The target is a DRBM domain-containing protein from Neoptera insects, possibly a single domain of it: MLQSAVLKVQTFNYVQFLQEIASEQQFEVTYVDIEEKTITGKCQCLVQLSTLPVAVCHGQGGTSKEAQTEAALHALEYLKIMTRK

The starting design is an antibody Fv: VH: QVQLVQSGGEVKKPGASVKVSCKASGYKFTYLSFSWVRQAPGQGLEWMGWIRAYDGTTKYAQKVQGRVSMTIDTHTSTANMELRSLRSDDTAVYYCAKLFGSSSDSSSYYEIDVWGQGTTVTVSS VL: DVVMTQSPLSLPVTLGQPASISCRSSQSLVDNPFISPVSWFQQRPGQSPRRLIYKDILDRSGVPDRFSGSGSGTDFTLKISRVEAEDVGVYYCMQGYQSPYTFGGGTKVEIK

Backbone model:
């Protein structure tokens, strides 16, 4: 029960959810992997949202997929701040 | 804006089948997921299942498992629900609704955000 | 299955006054900063249900600001800050956290 709940939060698909938001609000999501690693050796990714104004968010992680996921998370955090009432 | 337009009401005899269609517009159809929900007269809402248009993946409520089939027709942008072996307690308004959210094999965070107008199915002898 | 228990079943209200509807889940539902495990719907007489509350990230459908949702764990609340005549109808909660997705039994809101 508790372990299952923790796994649900950890497995939330931020990339899919960002795409759902983008489709609903009719903007484009574009991921760009950065070939250069961070100083600590992590993969990097940018995500661009074709919102008005355009938004760019950065992510990093041990794999390209993890970097992409973090970029998506940062984009969702950005969108939450921009829609906060 | 997503719009969901359902097929017309039907009267059926026990033992028959009914197919309810739900035509979607205003969105790229393959990005949509649909939930089917029914409401018996004077009763609350009962979830029947969902289907993902992208690949036709389904999940059915246990109560209707074995009697329900949900399908997708991408050519006509239509989600379909068929309920077989009808009984009088299947009399209800049947809704299609757009799901919004994210899921994996083991978890979900889903909301329903757009509902069709409903299709009345009456099962009587 | 997760059972959603709504209260009250019937809620007579006075125009201009606040109203509150409760929904309790049979097991804890884990919150998420972007999407709630619990949704609320309004069904006016003779109409399809409509979505009432989204988390901040989505602000769509023209839902009046007088509707707000709160809660975590097993206890969830829909509040109407000032009831209007158009708010008559049946209100349902739904959990979308664990399949099968389940609804509360409904709360009928009527003007006194």
């Amino acid at each position: 029960m508790l372990q299952s709940a923790v796994l649900k939060v950890q497995t939330f698909n931020y990339v899919q959810f960002l795409q759902e938001i983008a489709s609903e609000q009719q903007f484009e999501v574009t991921y760009v992997d950065i070939e250069e690693k961070t100083i600590t050796g992590k993969c990097q990714c940018l995500v661009q949202l074709s919102t008005l104004p355009v938004a760019v968010c950065h992510g990093q992680g041990g794999t390209s997929k993890e970097a992409q996921t973090e970029a998506a998370l940062h984009a969702l955090e950005y969108l939450k701040i921009m829609t906060r009432k | 804006q997503v719009q969901l337009v359902q097929s017309g009401g039907e009267v059926k005899k026990p033992g028959a089948s009914v197919k309810v269609s739900c035509k979607a517009s205003g969105y790229k159809f393959t990005y949509l997921s649909f939930s089917w929900v029914r409401q018996a007269p004077g009763q609350g809402l009962e979830w029947m299942g969902w289907i993902r248009a992208y690949d036709g993946t389904t999940k059915y409520a246990q109560k209707v498992q074995g009697r329900v089939s949900m399908t997708i027709d991408t050519h006509t942008s239509t989600a379909n629900m068929e309920l077989r072996s009808l009984r009088s307690d299947d009399t209800a308004v049947y809704y299609c609704a757009k799901l919004f959210g994210s899921s994996s094999d083991s978890s979900s965070y889903y909301e329903i955000d757009v509902w069709g107008q409903g299709t009345t199915v009456t099962v009587s002898s | 299955d997760v059972v959603m228990t709504q209260s009250p079943l019937s809620l007579p209200v006075t125009l201009g006054q606040p109203a509150s509807i409760s929904c309790r889940s049979s097991q804890s539902l884990v919150d998420n900063p972007f999407i709630s495990p619990v949704s609320w719907f309004q069904q006016r007489p003779g109409q399809s249900p409509r979505r009432l509350i989204y988390k901040d990230i989505l602000d769509r459908s023209g839902v009046p600001d007088r509707f707000s949702g709160s809660g975590s764990g097993t206890d969830f609340t829909l509040k109407i800050s000032r009831v209007e005549a158009e708010d008559v109808g049946v209100y349902y909660c739904m959990q979308g956290y664990q399949s099968p997705y389940t609804f509360g039994g409904g709360t009928k809101v009527e003007i006194k």

All structures and binding outcomes here are computed, and none has been measured. Numbering is sequential along each chain, not by an antibody scheme. Antibody residues are marked VH or VL, and all others belong to the target.

The Fv sits against a mostly helical surface. From CDR-H3, VH Phe100 packs on Phe17, Glu20 and Ile21, while VH Lys98 forms a salt bridge with Glu20. VH Ser102, VH Tyr109 and VL Ile35 gather around Phe12, and VL Phe34 and VL Ile57 reach the helix carrying Leu76. Each variant is compared with the parent sequence, meaning the best design so far.

## Variant 1: VH 99, VL 27 and 56

Problem: True or false: VH leucine 99 to aspartate, VL glutamine 27 to phenylalanine and VL aspartate 56 to glutamate together barely change binding.

Solution: False; predicted binding deteriorates, and no reliable pose emerges. VH Leu99 only grazes Glu20, VL Asp56 brushes Lys80 and Thr83, and VL Gln27 has no steady contact. An aspartate near Glu20 may be repelled, but no substitution is tested alone.

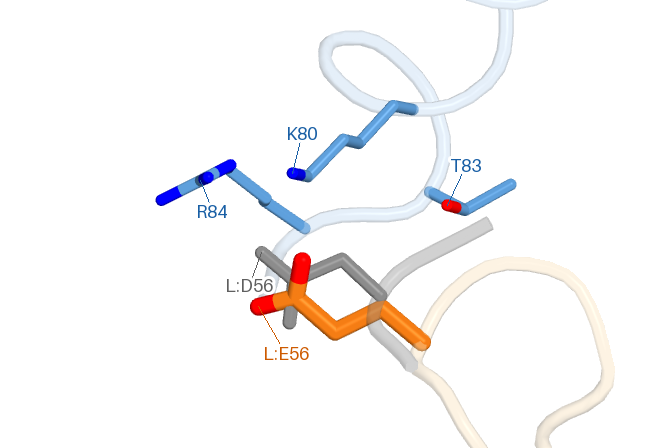
VL aspartate 56 to glutamate near Lys80, Thr83 and Arg84, with the old side chain gray, the new one orange and target residues blue. These views use one predicted model apiece and draw its polar contacts as dashes; some don't hold up in repeat predictions, and the text doesn't count them.

## Variant 2: VH 52 and 113, VL 58

Problem: With VH arginine 52 to asparagine, VH aspartate 113 to asparagine and VL leucine 58 to alanine, where does the variant land?

Solution: Far above the parent sequence in predicted binding, so all three are carried forward. VH Asp113 holds a negative charge near Glu24, whereas neutral asparagine hydrogen-bonds to it. Glu24 also gains a salt bridge with VL Arg51 and packing from VL Asp59. VL 58 gives up packing on Ile21 and now skims Glu24 and Gln25, while VH 52 has no steady contact either way. Relieved repulsion is a plausible cause, though the credit cannot be divided.

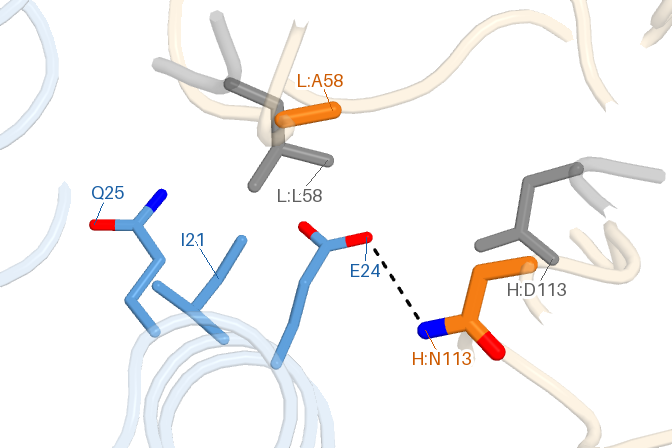
VL leucine 58 to alanine and VH aspartate 113 to asparagine, with Ile21, Glu24 and Gln25.

## Variant 3: VH 100

Problem: Is VH phenylalanine 100 to tyrosine an upgrade?

Solution: Yes, a predicted upgrade, and it joins the parent sequence. Both rings pack on Phe17, Glu20, Ile21 and Glu24. The new hydrogen bonds appear further along CDR-H3, from VH Ser103 to Asn13 and from VH Ser104 and VH Ser106 to Thr11, so the benefit may come from how the loop settles.

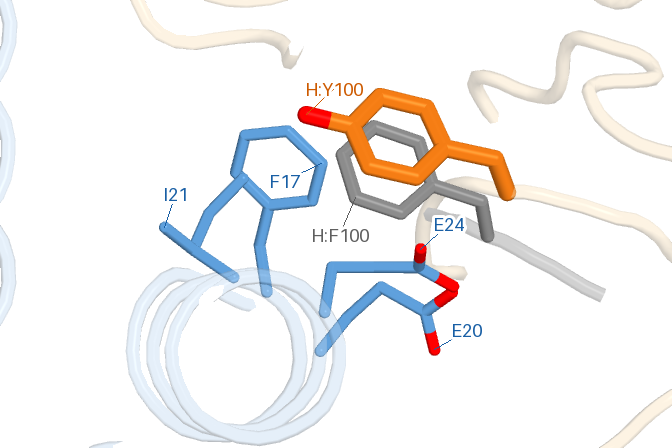
VH phenylalanine 100 to tyrosine among Phe17, Glu20, Ile21 and Glu24.

## Variant 4: VH 102 and 107, VL 30

Problem: Should we expect VH serine 102 to isoleucine, VH serine 107 to glycine and VL valine 30 to isoleucine to leave binding intact?

Solution: No, predicted binding changes greatly for the worse, with no dependable complex. In the parent sequence, VH Ser102 nestles against Phe12, Gln16 and Phe17, VH Ser107 hydrogen-bonds to the Lys8 backbone, and VL Val30 touches Ala5. A branched side chain may crowd VH 102, although the other substitutions could contribute.

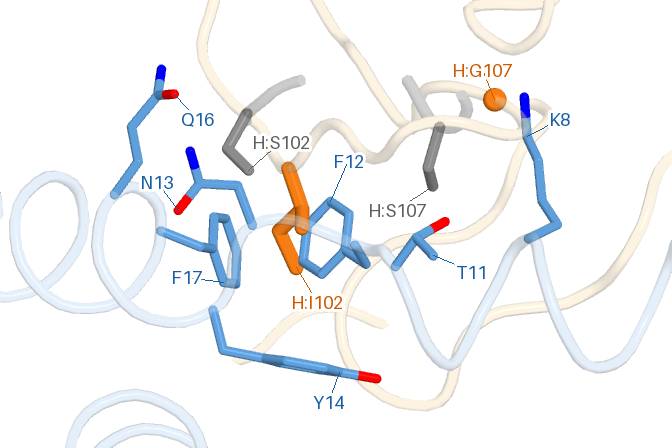
VH serine 102 to isoleucine and VH serine 107 to glycine, laid onto the parent pose near Lys8, Phe12 and Phe17.

## Variant 5: VH 31, 102 and 107

Problem: What would you expect from VH tyrosine 31 to aspartate, VH serine 102 to arginine and VH serine 107 to leucine?

Solution: Binding is predicted to weaken sharply, and the placement becomes uncertain. VH 31 loses the ring that rests on Gln19, and two small hydrogen-bonding serines become bulky. Crowding at VH 102 is again possible but unproven.

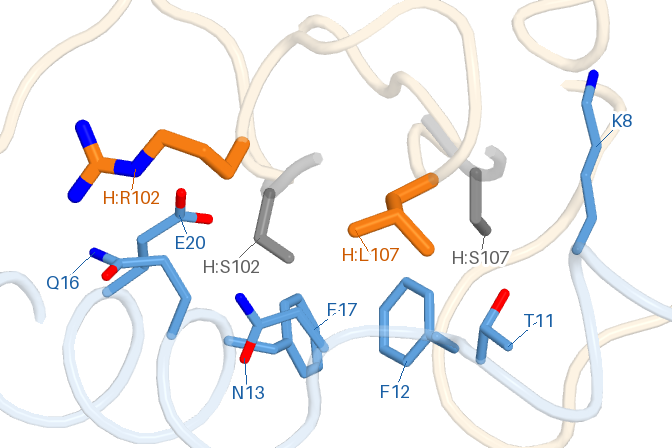
VH serine 102 to arginine and VH serine 107 to leucine, near Lys8, Phe12, Gln16 and Phe17.

## Variant 6: VH 108

Problem: True or false: VH serine 108 to lysine changes binding very little.

Solution: False; predicted binding deteriorates badly, leaving no credible pose. The serine makes only glancing contact with Lys8. A lysine here may repel that positive charge or disturb the loop.

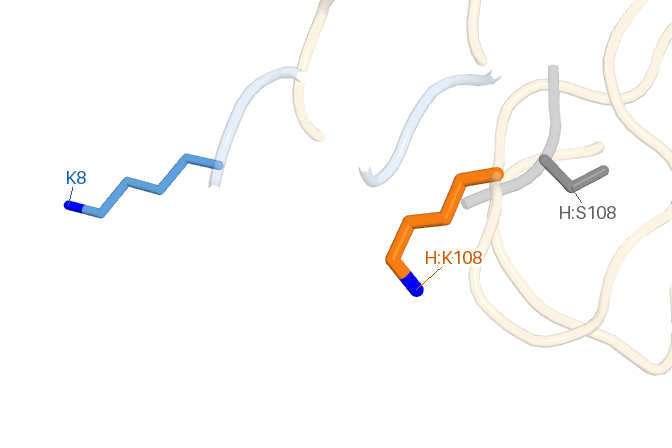
VH serine 108 to lysine beside Lys8.

## Variant 7: VH 103 and 104, VL 35

Problem: Where do VH serine 103 to glycine, VH serine 104 to aspartate and VL isoleucine 35 to leucine put the variant?

Solution: Far below the parent sequence in predicted binding, without a settled pose. The serines hydrogen-bond to Asn13 and Thr11, and VL Ile35 packs on Phe12 and Phe17. A looser loop, an added charge or a reshaped hydrophobic contact could each be responsible.

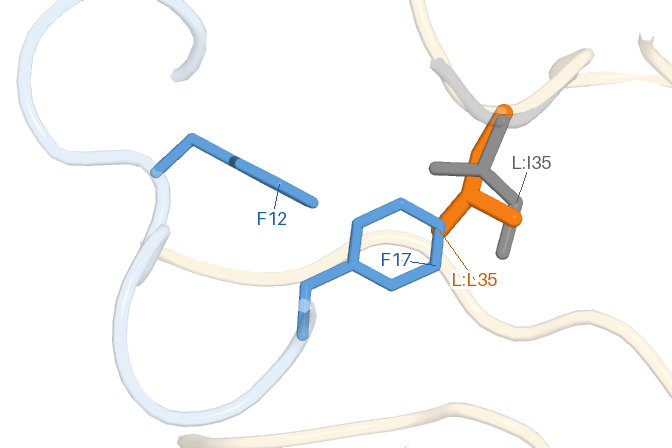
VL isoleucine 35 to leucine against Phe12 and Phe17.

## Variant 8: VH 106 and 109, VL 57

Problem: Is the combination of VH serine 106 to asparagine, VH tyrosine 109 to methionine and VL isoleucine 57 to tyrosine an upgrade?

Solution: No, a steep predicted downgrade, and docking is unreliable. VH Ser106 bonds to Thr11, and VH Tyr109 lies on Lys8 and Phe12. VL Ile57 fits among Phe17, Ile21, Leu79 and Lys80, where tyrosine may be too large, though that substitution is not isolated.

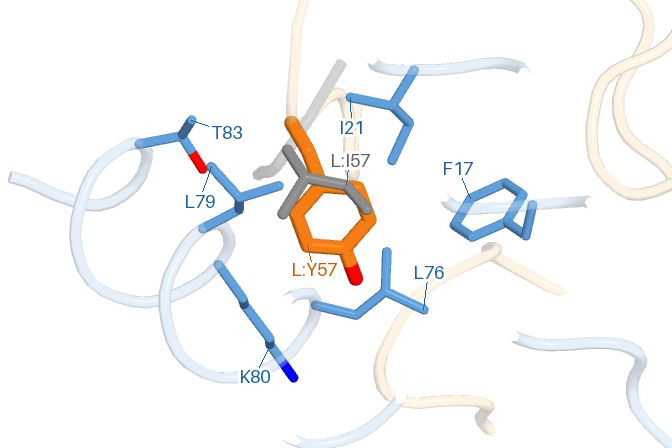
VL isoleucine 57 to tyrosine among Phe17, Ile21, Leu76, Leu79 and Lys80.

## Variant 9: VH 102

Problem: Should we expect VH serine 102 to alanine to preserve binding or change it?

Solution: Predicted binding stays about intact, and the parent sequence keeps its serine. Alanine loses the hydrogen bond to the Asn13 backbone but packs on Phe12, Asn13, Gln16 and Phe17. Alongside the isoleucine and arginine variants, this suggests that smallness matters more than the hydroxyl.

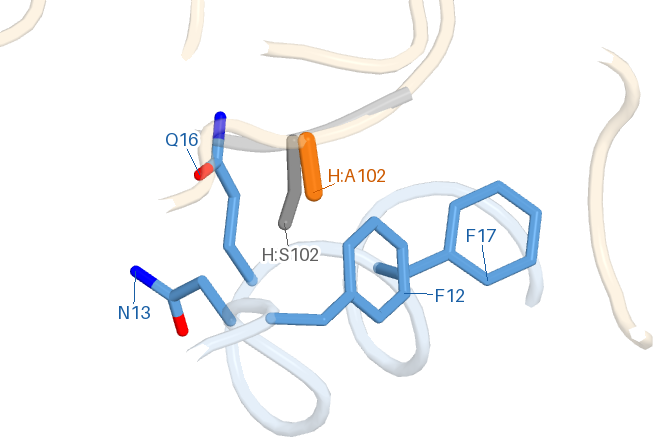
VH serine 102 to alanine with Phe12, Asn13, Gln16 and Phe17.

## Variant 10: VH 101

Problem: What, if anything, would VH glycine 101 to tryptophan do to binding strength?

Solution: It is predicted to weaken it severely, with no convincing pose. The glycine lightly touches Gln16, Phe17 and Glu20. So close to the helix, there is probably no room for an indole ring.

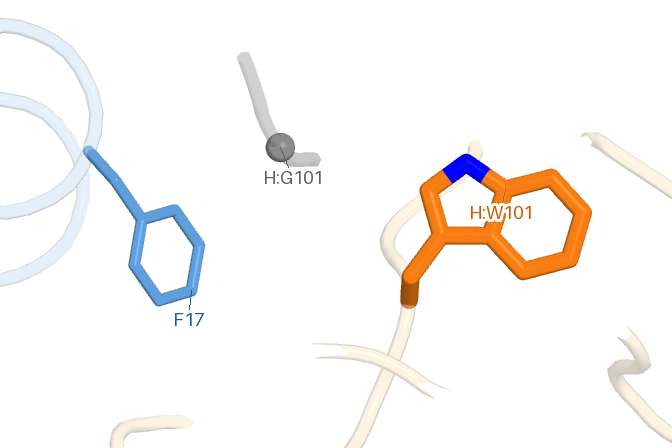
VH glycine 101 to tryptophan, laid onto the parent pose beside Phe17.

## Variant 11: VH 105

Problem: True or false: VH aspartate 105 to glycine changes binding very little.

Solution: True in the prediction, so the parent sequence stands. Aspartate has no steady contact, while the glycine backbone bonds to Thr11. VH Ser104 shifts from Thr11 to Phe12, VH Ser103 rearranges its bond with Asn13, and VH Ser106 releases Thr11. These gains and losses seem to cancel.

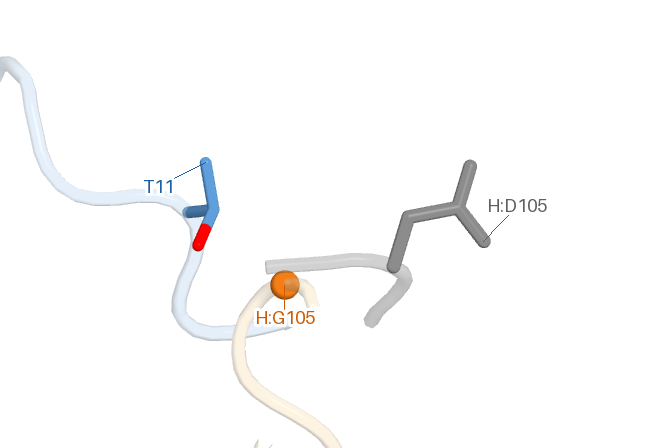
VH aspartate 105 to glycine near Thr11.

## Variant 12: VH 100, VL 34 and 58

Problem: Where does a variant with VH tyrosine 100 to lysine, VL phenylalanine 34 to methionine and VL alanine 58 to glutamine land?

Solution: Far below the parent sequence in predicted binding, and it cannot be placed with confidence. VL Ala58 merely brushes Gln25, but VH Tyr100 covers Phe17 and Ile21, and VL Phe34 contacts Tyr14, Phe17, Leu73, Leu76, Glu77 and Lys80. Trading both rings for flexible chains probably undermines the hydrophobic core, though their shares are unknown.

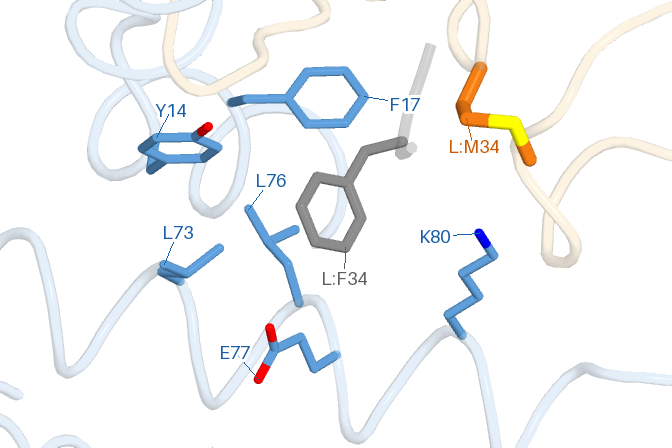
VL phenylalanine 34 to methionine, laid onto the parent pose among Tyr14, Phe17, Leu73 and Leu76.

## Variant 13: VH 109

Problem: Is VH tyrosine 109 to leucine an upgrade?

Solution: No, a large predicted downgrade, with no trustworthy pose. Tyrosine offers a broad, flat face to Lys8 and Phe12. Leucine is hydrophobic but apparently lacks the necessary shape or reach, which may also apply to the earlier methionine.

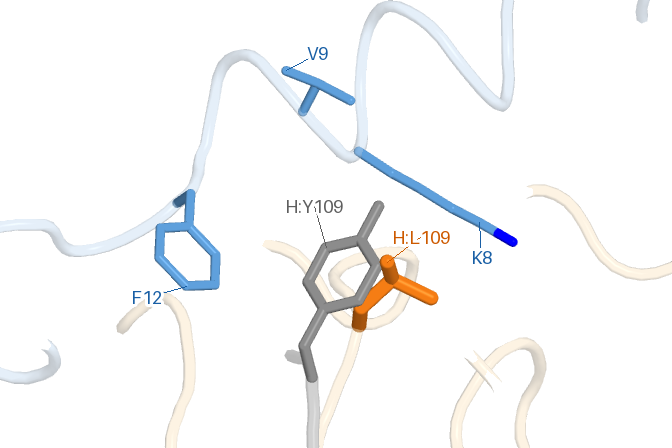
VH tyrosine 109 to leucine near Lys8, Val9 and Phe12.

## Variant 14: VH 104 and 109, VL 59

Problem: Should we expect VH serine 104 to alanine, VH tyrosine 109 to asparagine and VL aspartate 59 to tyrosine to leave binding intact?

Solution: No, predicted binding becomes much worse, and the pose is unresolved. VH 104 loses the hydroxyl that bonds to the Thr11 backbone, while VL Asp59 has only slight contact with Gln25. Given the leucine result, removing the VH 109 ring could be enough.

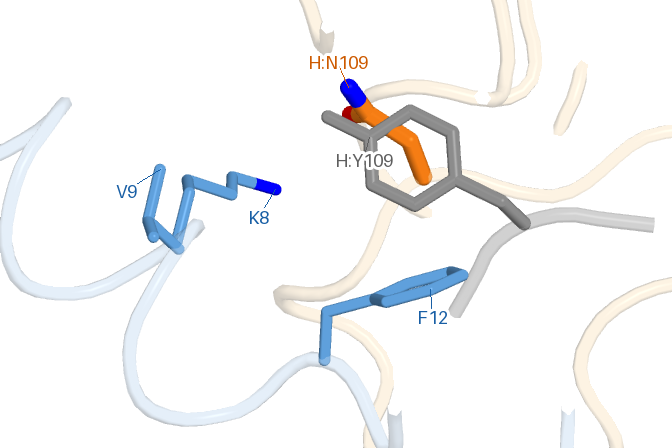
VH tyrosine 109 to asparagine near Lys8, Val9 and Phe12.

## Variant 15: VH 100, 102 and 105

Problem: What would you expect from VH tyrosine 100 to phenylalanine, VH serine 102 to alanine and VH aspartate 105 to glycine together?

Solution: Binding is predicted to strengthen, and all three enter the parent sequence. VH Phe100 keeps the same partners, VH Ala102 packs as it did alone, and VH Gly105 grazes Thr11. CDR-H3 gives up hydrogen bonds to Lys8, Thr11 and Asn13, while in CDR-H1, VH Gly26 bonds to Gln26 and VH Tyr27 packs on Gln26 and bonds to the Phe27 backbone. Separately, the alanine and glycine are neutral and tyrosine beats phenylalanine, so the gain seems to depend on the combination.

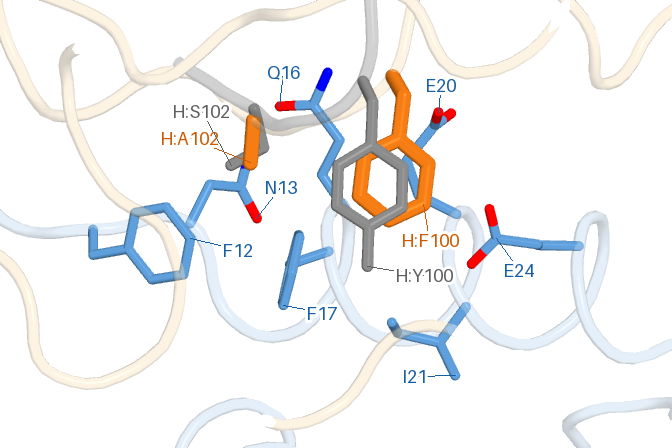
VH serine 102 to alanine and VH tyrosine 100 to phenylalanine, with Phe12, Phe17, Glu20 and Ile21.

## Variant 16: VH 99, 101 and 106

Problem: True or false: VH leucine 99 to phenylalanine, VH glycine 101 to serine and VH serine 106 to glycine barely change binding.

Solution: False; predicted binding falls steeply, and no firm pose remains. VH Leu99 only skims Glu20 and VH Ser106 now lacks steady contact, but the VH Gly101 backbone bonds to Glu20. Even serine may be too large there, although the other substitutions cloud that inference.

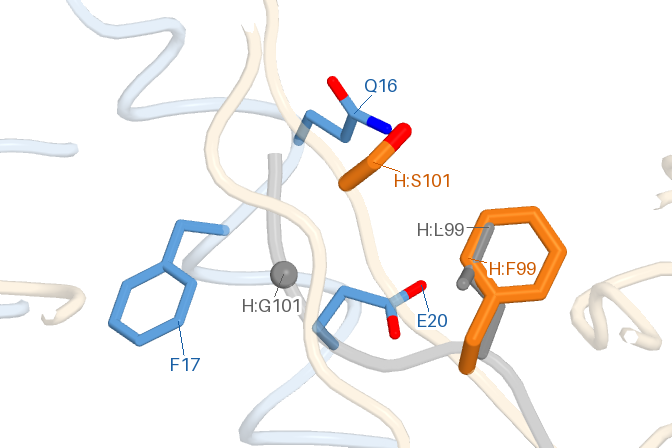
VH glycine 101 to serine and VH leucine 99 to phenylalanine, laid onto the parent pose near Gln16, Phe17 and Glu20.

## Variant 17: VH 103

Problem: Where does VH serine 103 to proline land relative to the parent sequence?

Solution: Far below it in predicted binding. Serine hydrogen-bonds to Asn13 through its backbone, and to Gln16 through both backbone and side chain. Proline has neither an amide hydrogen nor a hydroxyl, which probably explains why only a faint contact with Gln16 survives. CDR-H1 also loses bonds to Gln19 and Gln26, though VL Phe34 gains packing on Lys80.

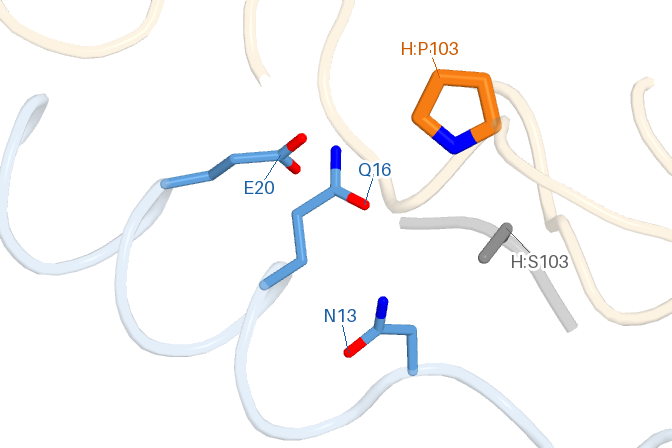
VH serine 103 to proline near Asn13, Gln16 and Glu20.

## The resulting design

Variant 15 is the best overall, with a confidently modelled interface and far better predicted binding than the start. It carries VH Asn52, VH Ala102, VH Gly105, VH Asn113 and VL Ala58.

Its sequence is: VH: QVQLVQSGGEVKKPGASVKVSCKASGYKFTYLSFSWVRQAPGQGLEWMGWINAYDGTTKYAQKVQGRVSMTIDTHTSTANMELRSLRSDDTAVYYCAKLFGASSGSSSYYEINVWGQGTTVTVSS VL: DVVMTQSPLSLPVTLGQPASISCRSSQSLVDNPFISPVSWFQQRPGQSPRRLIYKDIADRSGVPDRFSGSGSGTDFTLKISRVEAEDVGVYYCMQGYQSPYTFGGGTKVEIK

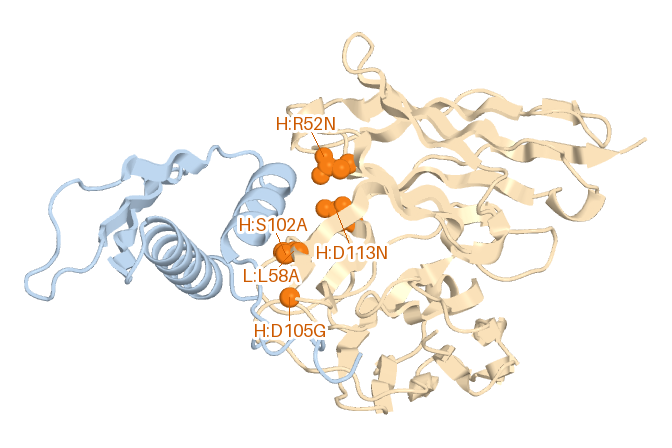
The whole final complex, with the target pale blue, the Fv pale orange and side chains that differ from the start as orange spheres.

## What this target wants

The predictions favor hydrophobic cover over Phe12, Phe17, Ile21 and Leu76. That means aromatic rings at VH 100 and VH 109, supported by VL Phe34, VL Ile35 and VL Ile57, although those VL positions are only tested in combinations.

Where CDR-H3 hugs the target, they favor small residues: glycine at VH 101, alanine or serine at VH 102, and serine at VH 103 to bond with Asn13 and Gln16. Acidic Glu20 and Glu24 suit positive or neutral hydrogen-bonding partners, here VH Lys98, VL Arg51 and VH Asn113.

The models argue against bulk at VH 101 and probably VH 102, proline at VH 103 and loss of the VH 109 ring. They also suggest avoiding like charges, whether an acid facing Glu24 or a lysine beside Lys8.